# Design review: a helical minibinder against a Hypocreomycetidae secreted protein

## The starting interface

The starting design was a 78-residue minibinder that laid one long helix, along with the beginning of another, against a secreted protein from Hypocreomycetidae. No experiments informed this review: every structure and every effect on binding is a computational prediction.

Target sequence: MFAKIFSAFLLITAVTAKLHNNCACHNGDSYNWRLTASACTEYNDEGYEWGGATYNETSGRCVQATTEDKIAGDQWEDACRKIAEEGYDCADGEGKCYANPKKVRGRC

Starting binder: GNLANALSFRDWVRKNQFGILKSAQFRRFAREGQRLARAGRVSREALERIAADASEELQEYFIELFEDYVQYRRRLAQ

The two are predicted to dock like this:
């Protein structure tokens, strides 16, 4: 007998994260280095499964810590929005500045 | 007053964003920005002109750093 094996293939849809080498935060259409720098610290402190990242002062972007590490775009945008809501250092050096998280985007 | 002790833009950048000084593009921007400041001709449009050889995002980064420096000087002048 040639058994009909209905293997229910569990279609585990592998959600492929969009992975990037470097990212920045934008408030609306405007790049913001203070927001990006703080978000980079936040992203790295979260310890995501794709490895670490550090802020590159020359490019003004958060950059993969090694060539094998990656930054997931959705996790990066979450870090940008978190810092926008929690606050980042203002340009005038006094107090905290905020941005509307719904207008903040990750750009990778 | 306190402005007599203000850092130059380059020295202020050295203390605040040291790594960008590795960029020859930025160093040229910083020299030209300082010339605009000494001549009293700083404007957003002028800063965009001297940063024009950089990508749009780098232009925004360079200009934002210069504007941060202007705020530093304003605080010293208070």
């Amino acid at each position: 007998m040639f058994a009909k094996i209905f293997s229910a293939f569990l279609l585990i849809t592998a959600v492929t994260a969009k992975l990037h080498n470097n990212c920045a935060c934008h408030n609306g259409d405007s790049y913001n280095w203070r927001l990006t720098a703080s978000a980079c610290t936040e992203y790295n402190d979260e310890g995501y499964e794709w490895g670490g990242a550090t802020y590159n002062e020359t490019s003004g972007r958060c950059v993969q810590a090694t060539t094998e590490d990656k930054i997931a775009g959705d996790q990066w945008e979450d870090a940008c929005r978190k810092i926008a809501e929690e606050g980042y250092d203002c340009a005038d050096g006094e107090g905290k500045c905020y941005a509307n998280p719904k207008k903040v985007r990750g750009r990778c | 007053g306190n402005l007599a002790n203000a850092l130059s833009f380059r020295d202020w950048v050295r203390k605040n964003q040291f790594g960008i000084l590795k960029s020859a593009q930025f160093r040229r921007f910083a020299r030209e920005g300082q010339r605009l400041a000494r001549a009293g001709r700083v404007s957003r449009e002028a800063l965009e002109r001297i940063a024009a050889d950089a990508s749009e995002e780098l232009q925004e980064y360079f200009i934002e750093l210069f504007e941060d420096y202007v705020q530093y000087r304003r605080r010293l002048a208070q």

The binder's fifth helix supplied most of the interface. At its centre, Tyr61 lay against target Tyr31, Trp33, Glu57, Ser59 and Gly60, and hydrogen-bonded to target Tyr55 and the backbone of target Glu57. Binder Glu64, Leu65 and Asp68 gathered around target Trp33, with Asp68 also forming a salt bridge to target Arg34. Toward the ends of the helix, binder Glu57 paired with target Arg61, and binder Arg75 with target Glu94.

A smaller patch, binder Gln17 to Ile20, led into the second helix and mainly met the target loop bearing Glu57 and Thr58. Both chains had a glutamate at position 57. All replacements below were made in the binder, and each mutant was built on and compared with the reference, the best design up to that point.

## The second helix and the edge near target Tyr31

The first mutant, F18P, scored far above the starting design and became the reference. Phe18 had made a backbone hydrogen bond to target Glu57. Proline, which has no amide hydrogen to donate, simply rested against that residue, and binder Ile20 lost its packing on target Thr58. These contacts do not explain the gain. Proline often suits the start of a helix, so it may have steadied the local backbone.

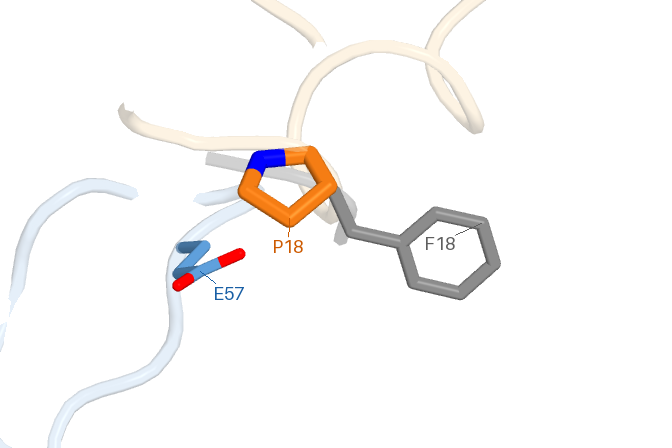
F18P beside target Glu57, with the old side chain in gray, the new one in orange and the target in blue. These views use one predicted model apiece and draw its polar contacts as dashes; the text counts only contacts that most of the models share.

P18A with E60K came out far behind in the prediction. The mutant could not be placed reliably on the target, so its contacts were unknown. It gave up both the proline and a glutamate that had lain against target Tyr31 and hydrogen-bonded to its backbone. Either a looser helix start or the charge reversal could have been responsible.

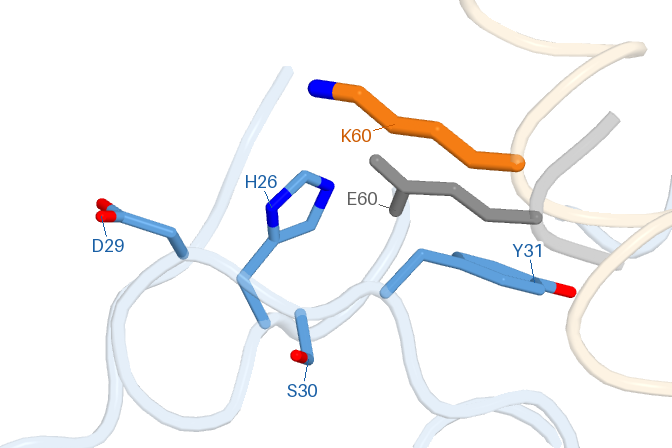
E60K with target His26, Asp29, Ser30 and Tyr31.

Together, S23N and E57N were expected to reduce affinity. Binder position 23 only grazed target Thr58 with either side chain. Binder Glu57 had hydrogen-bonded to target His26, touched Tyr31 and formed a salt bridge with Arg61, whereas the shorter, neutral asparagine merely leaned on Arg61. Hydrogen bonds from binder Glu60 to target Tyr31 and from binder Tyr61 to target Tyr55 also disappeared, although some packing appeared elsewhere. Position 57 seems the likelier cause, but it was not isolated.

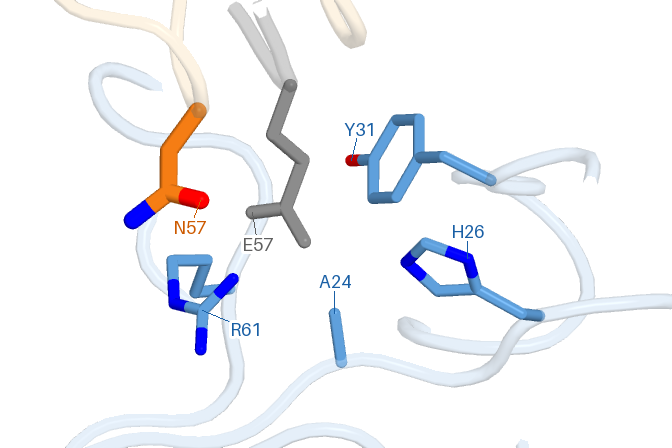
E57N among target Ala24, His26, Tyr31 and Arg61.

The mutant carrying D53G and E64A outperformed the reference in silico, and both replacements were carried forward with F18P. Binder position 53, in a loop, had no lasting contact with the target before or after. Glu64 had lain against target Asn32 and Trp33 and hydrogen-bonded to the Trp33 backbone; Ala64 touched target Tyr31 instead. Binder Gln17 gained packing on target Tyr55, and binder Tyr61 on target Thr58. Meanwhile, binder Glu57 let go of target His26 and Tyr31, and binder Glu60 lost its hydrogen bond. A small, helix-favoring alanine may have let the surfaces settle together, or glycine may have relaxed the loop.

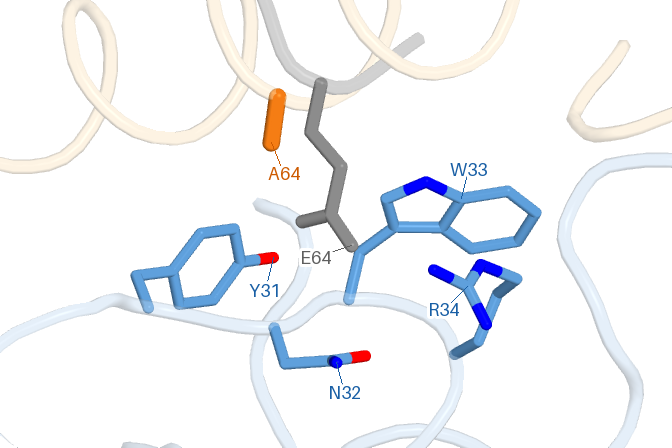
E64A facing target Tyr31, Asn32, Trp33 and Arg34.

## The face of the fifth helix

On its own, E57Y scored below the new reference. By now binder Glu57 simply packed against target Arg61, and tyrosine did the same, so the contacts offered little explanation. A bulky, rigid ring may fit this edge less well than a flexible polar chain.

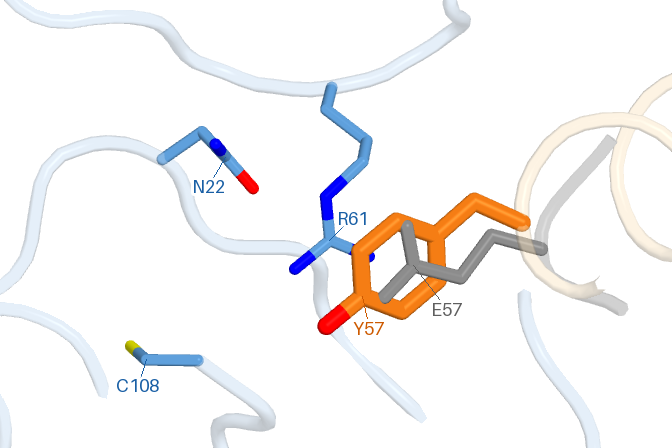
E57Y near target Asn22, Arg61 and Cys108.

Combining E57D with Y61S was expected to reduce affinity sharply. No dependable binding arrangement emerged. In the reference, Tyr61 spanned target Tyr31, Trp33 and the stretch from Glu57 to Gly60, and hydrogen-bonded to the backbone of target Glu57. Serine retains a hydroxyl but has neither the reach nor the surface of the ring. That loss probably mattered more than shortening the acid beside target Arg61, though the effects were not separated.

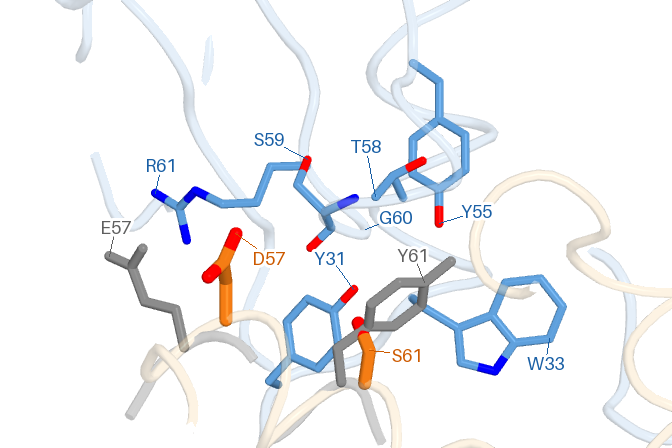
Y61S and E57D, laid onto the earlier design's pose, with target Tyr31, Trp33, Tyr55 and Thr58 to Arg61.

Y61Q with L65F underperformed by a wide margin in silico, and its position on the target was also uncertain. Glutamine can hydrogen-bond but lacks the broad aromatic face of Tyr61. Leu65 had rested on target Trp33, where a larger phenylalanine might crowd the indole ring. The result was consistent with a need for tyrosine at binder position 61, without proving it.

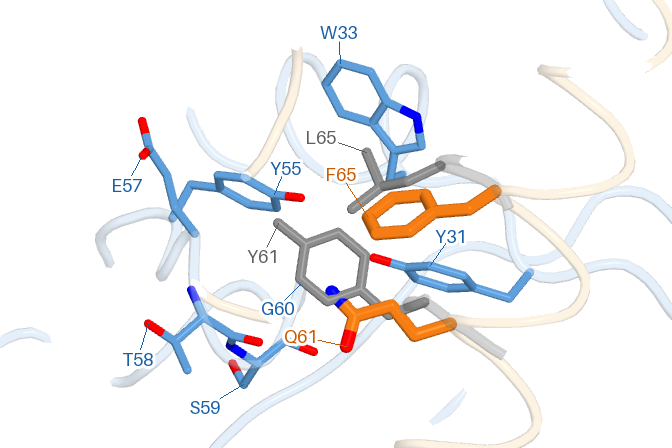
Y61Q and L65F with target Tyr31, Trp33, Tyr55 and Glu57 to Gly60.

The prediction put the L58R and E60F mutant far behind the reference. Leu58 had brushed target Thr58 and Ser59, while arginine found no steady partner. Phe60 kept the contact with target Tyr31 that glutamate had made and added target His26, so wider contact did not ensure a better design. Leu58 may help hold the binder's own helices together, a role poorly suited to a charged residue, but the phenylalanine could also have contributed.

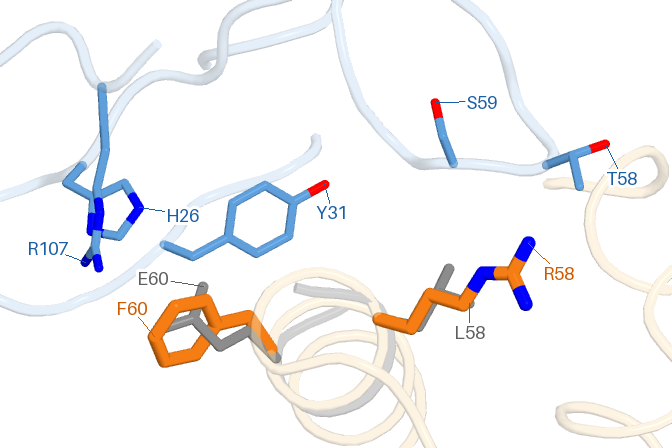
E60F and L58R with target His26, Tyr31, Thr58, Ser59 and Arg107.

N16M paired with A64W scored far below the reference. Asn16 had skimmed target Trp33 and Ala91, and methionine packed against Trp33. Trp64 stayed on target Tyr31 and added a hydrogen bond to its backbone, while binder Gln17 lost its packing on target Glu57. The local gains do not account for the outcome; the added bulk may have disturbed how the binder sat as a whole.

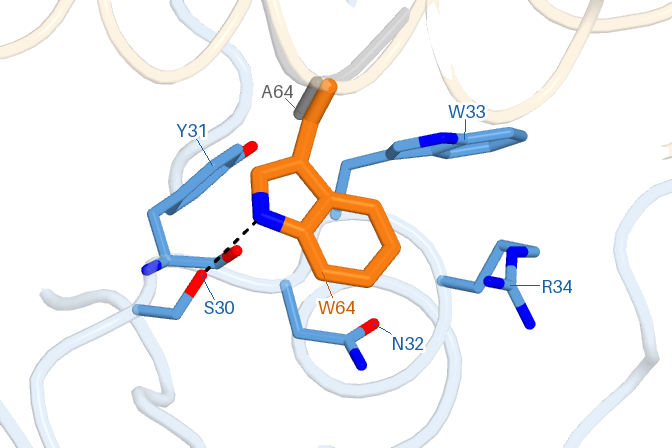
A64W beside target Ser30 to Arg34.

A large drop in affinity was predicted for L65Q with D68N. The modelled complex was too uncertain to interpret. In the reference, Leu65 covered target Trp33, while Asp68 hydrogen-bonded to that tryptophan, formed a salt bridge with target Arg34 and touched target Ala91. The two amides roughly preserved size but removed a hydrophobic surface and a negative charge, either of which this patch may require.

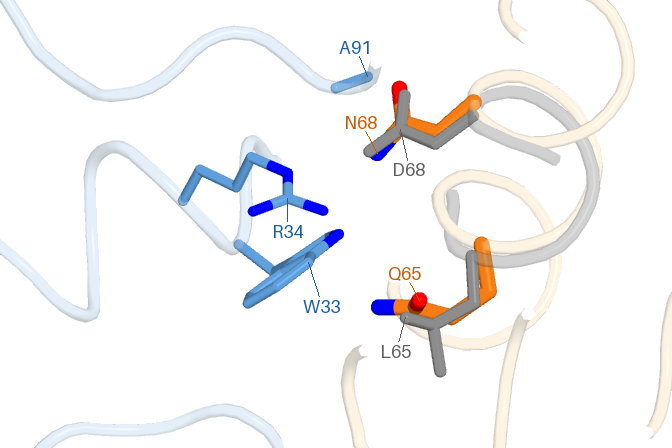
D68N and L65Q with target Trp33, Arg34 and Ala91.

## The target's Glu57 loop and the binder's periphery

G19R with I20L came out behind in the prediction. Arg19 preserved glycine's backbone hydrogen bond to target Glu57 and added packing, but formed no salt bridge despite the opposite charges. Leu20 lay against target Thr58, which isoleucine had only grazed. Nothing in these contacts explains the decline, which may reflect local backbone shape or packing within the binder.

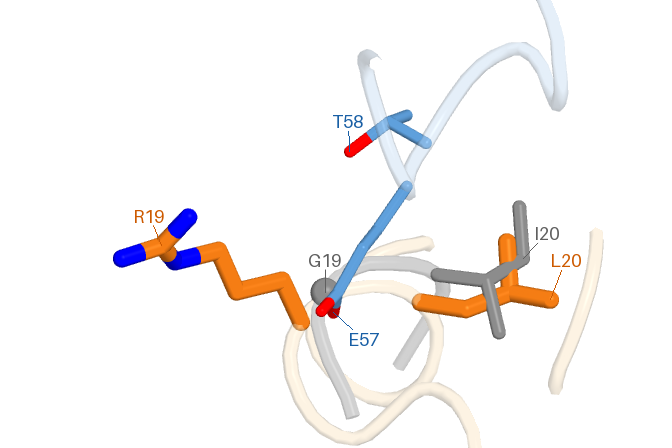
G19R and I20L beside target Glu57 and Thr58.

The I20V and E57Q mutant scored about level with the reference and was not carried forward. Val20 turned a glancing contact with target Thr58 into packing, and binder Gln57 rested on target Arg61 as glutamate had. Unless the replacements offset each other, the charge at binder position 57 was dispensable in this reference. Length and shape may matter more, since glutamine matches glutamate in a way that asparagine, aspartate and tyrosine do not.

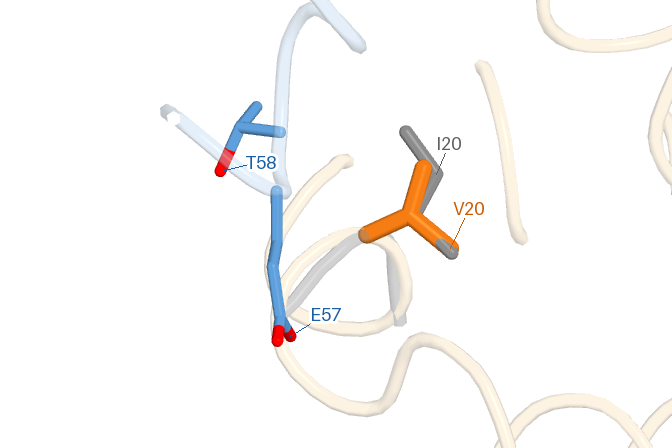
I20V next to target Glu57 and Thr58.

R41Q left predicted affinity essentially unchanged, and the reference was retained. Neither side chain made a lasting contact with the target from this binder loop, which fits a position outside the interface.

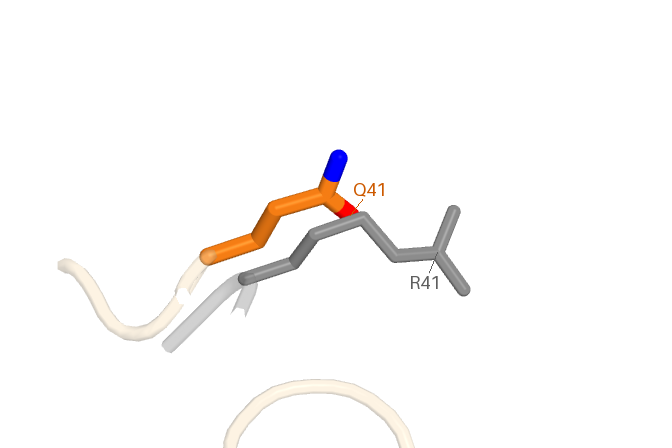
R41Q, with no target residue near enough to be drawn.

With P18H, the binder underperformed the reference in silico. Pro18 only lightly touched target Glu57 in this reference, and histidine restored the backbone hydrogen bond seen with the original phenylalanine. That bond apparently did not make up for losing proline.

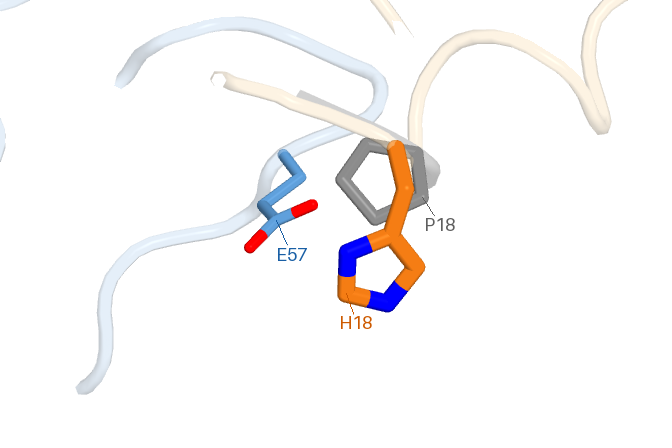
P18H beside target Glu57.

P18Y likewise scored below the reference. Tyrosine also exchanged proline's light touch for a backbone hydrogen bond to target Glu57. Phenylalanine, histidine and tyrosine thus all made this bond and all trailed proline, suggesting that a compact, constrained helix start was worth more here.

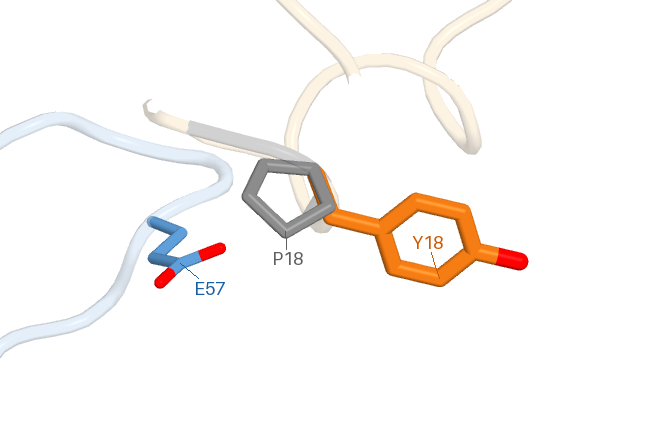
P18Y beside target Glu57.

I20L combined with L58K was expected to reduce affinity greatly. Leu20 again packed against target Thr58, Lys58 lost leucine's slight contact with target Thr58 and Ser59, and binder Gln17 no longer packed against target Glu57. I20L had accompanied a smaller decline when paired with G19R, and both mutants with a positive charge at binder position 58 fell far behind. This points toward Leu58 being important, although it was never replaced alone.

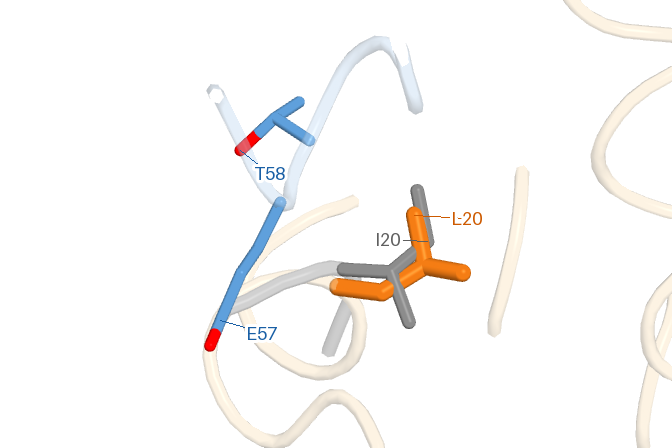
I20L with target Glu57 and Thr58.

## The interface as a whole

The best design carried F18P, D53G and E64A. It scored far above the starting design, and its interface was predicted with confidence.

Final binder: GNLANALSFRDWVRKNQPGILKSAQFRRFAREGQRLARAGRVSREALERIAAGASEELQEYFIALFEDYVQYRRRLAQ

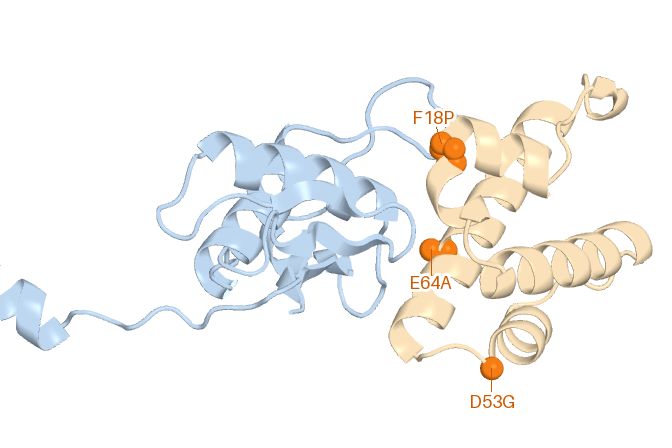
The final complex, with the target in pale blue, the binder in pale orange and the replacements F18P, D53G and E64A marked by orange spheres.

The predictions favor a helix that covers target Tyr31 and Trp33 and reaches the stretch from target Glu57 to Gly60. Its central residues appear to be an aromatic Tyr61 able to hydrogen-bond, an aliphatic Leu65 on target Trp33, and an acidic Asp68 beside target Trp33 and Arg34. Support for each comes from contacts and paired replacements. Around them in the final model, binder Gln17 hydrogen-bonded to target Tyr55, binder Gly19 made a backbone hydrogen bond to target Glu57, binder Glu60 lay on target Tyr31, and binder Arg75 formed a salt bridge with target Asp92.

The clearest single preference in the binder is proline at position 18, over the aromatic residues tried. Less directly, the predictions favor a small residue at 64 together with glycine at 53, leucine at 58, and glutamate or glutamine at 57. They disfavor tyrosine at 57, as well as the combinations that put a positive charge at 19, 58 or 60, added bulk at 60 or 64, or replaced Tyr61, Leu65 or Asp68. An added contact or hydrogen bond was a poor guide to predicted affinity, and the favored designs kept the central residues intact with compact side chains around them.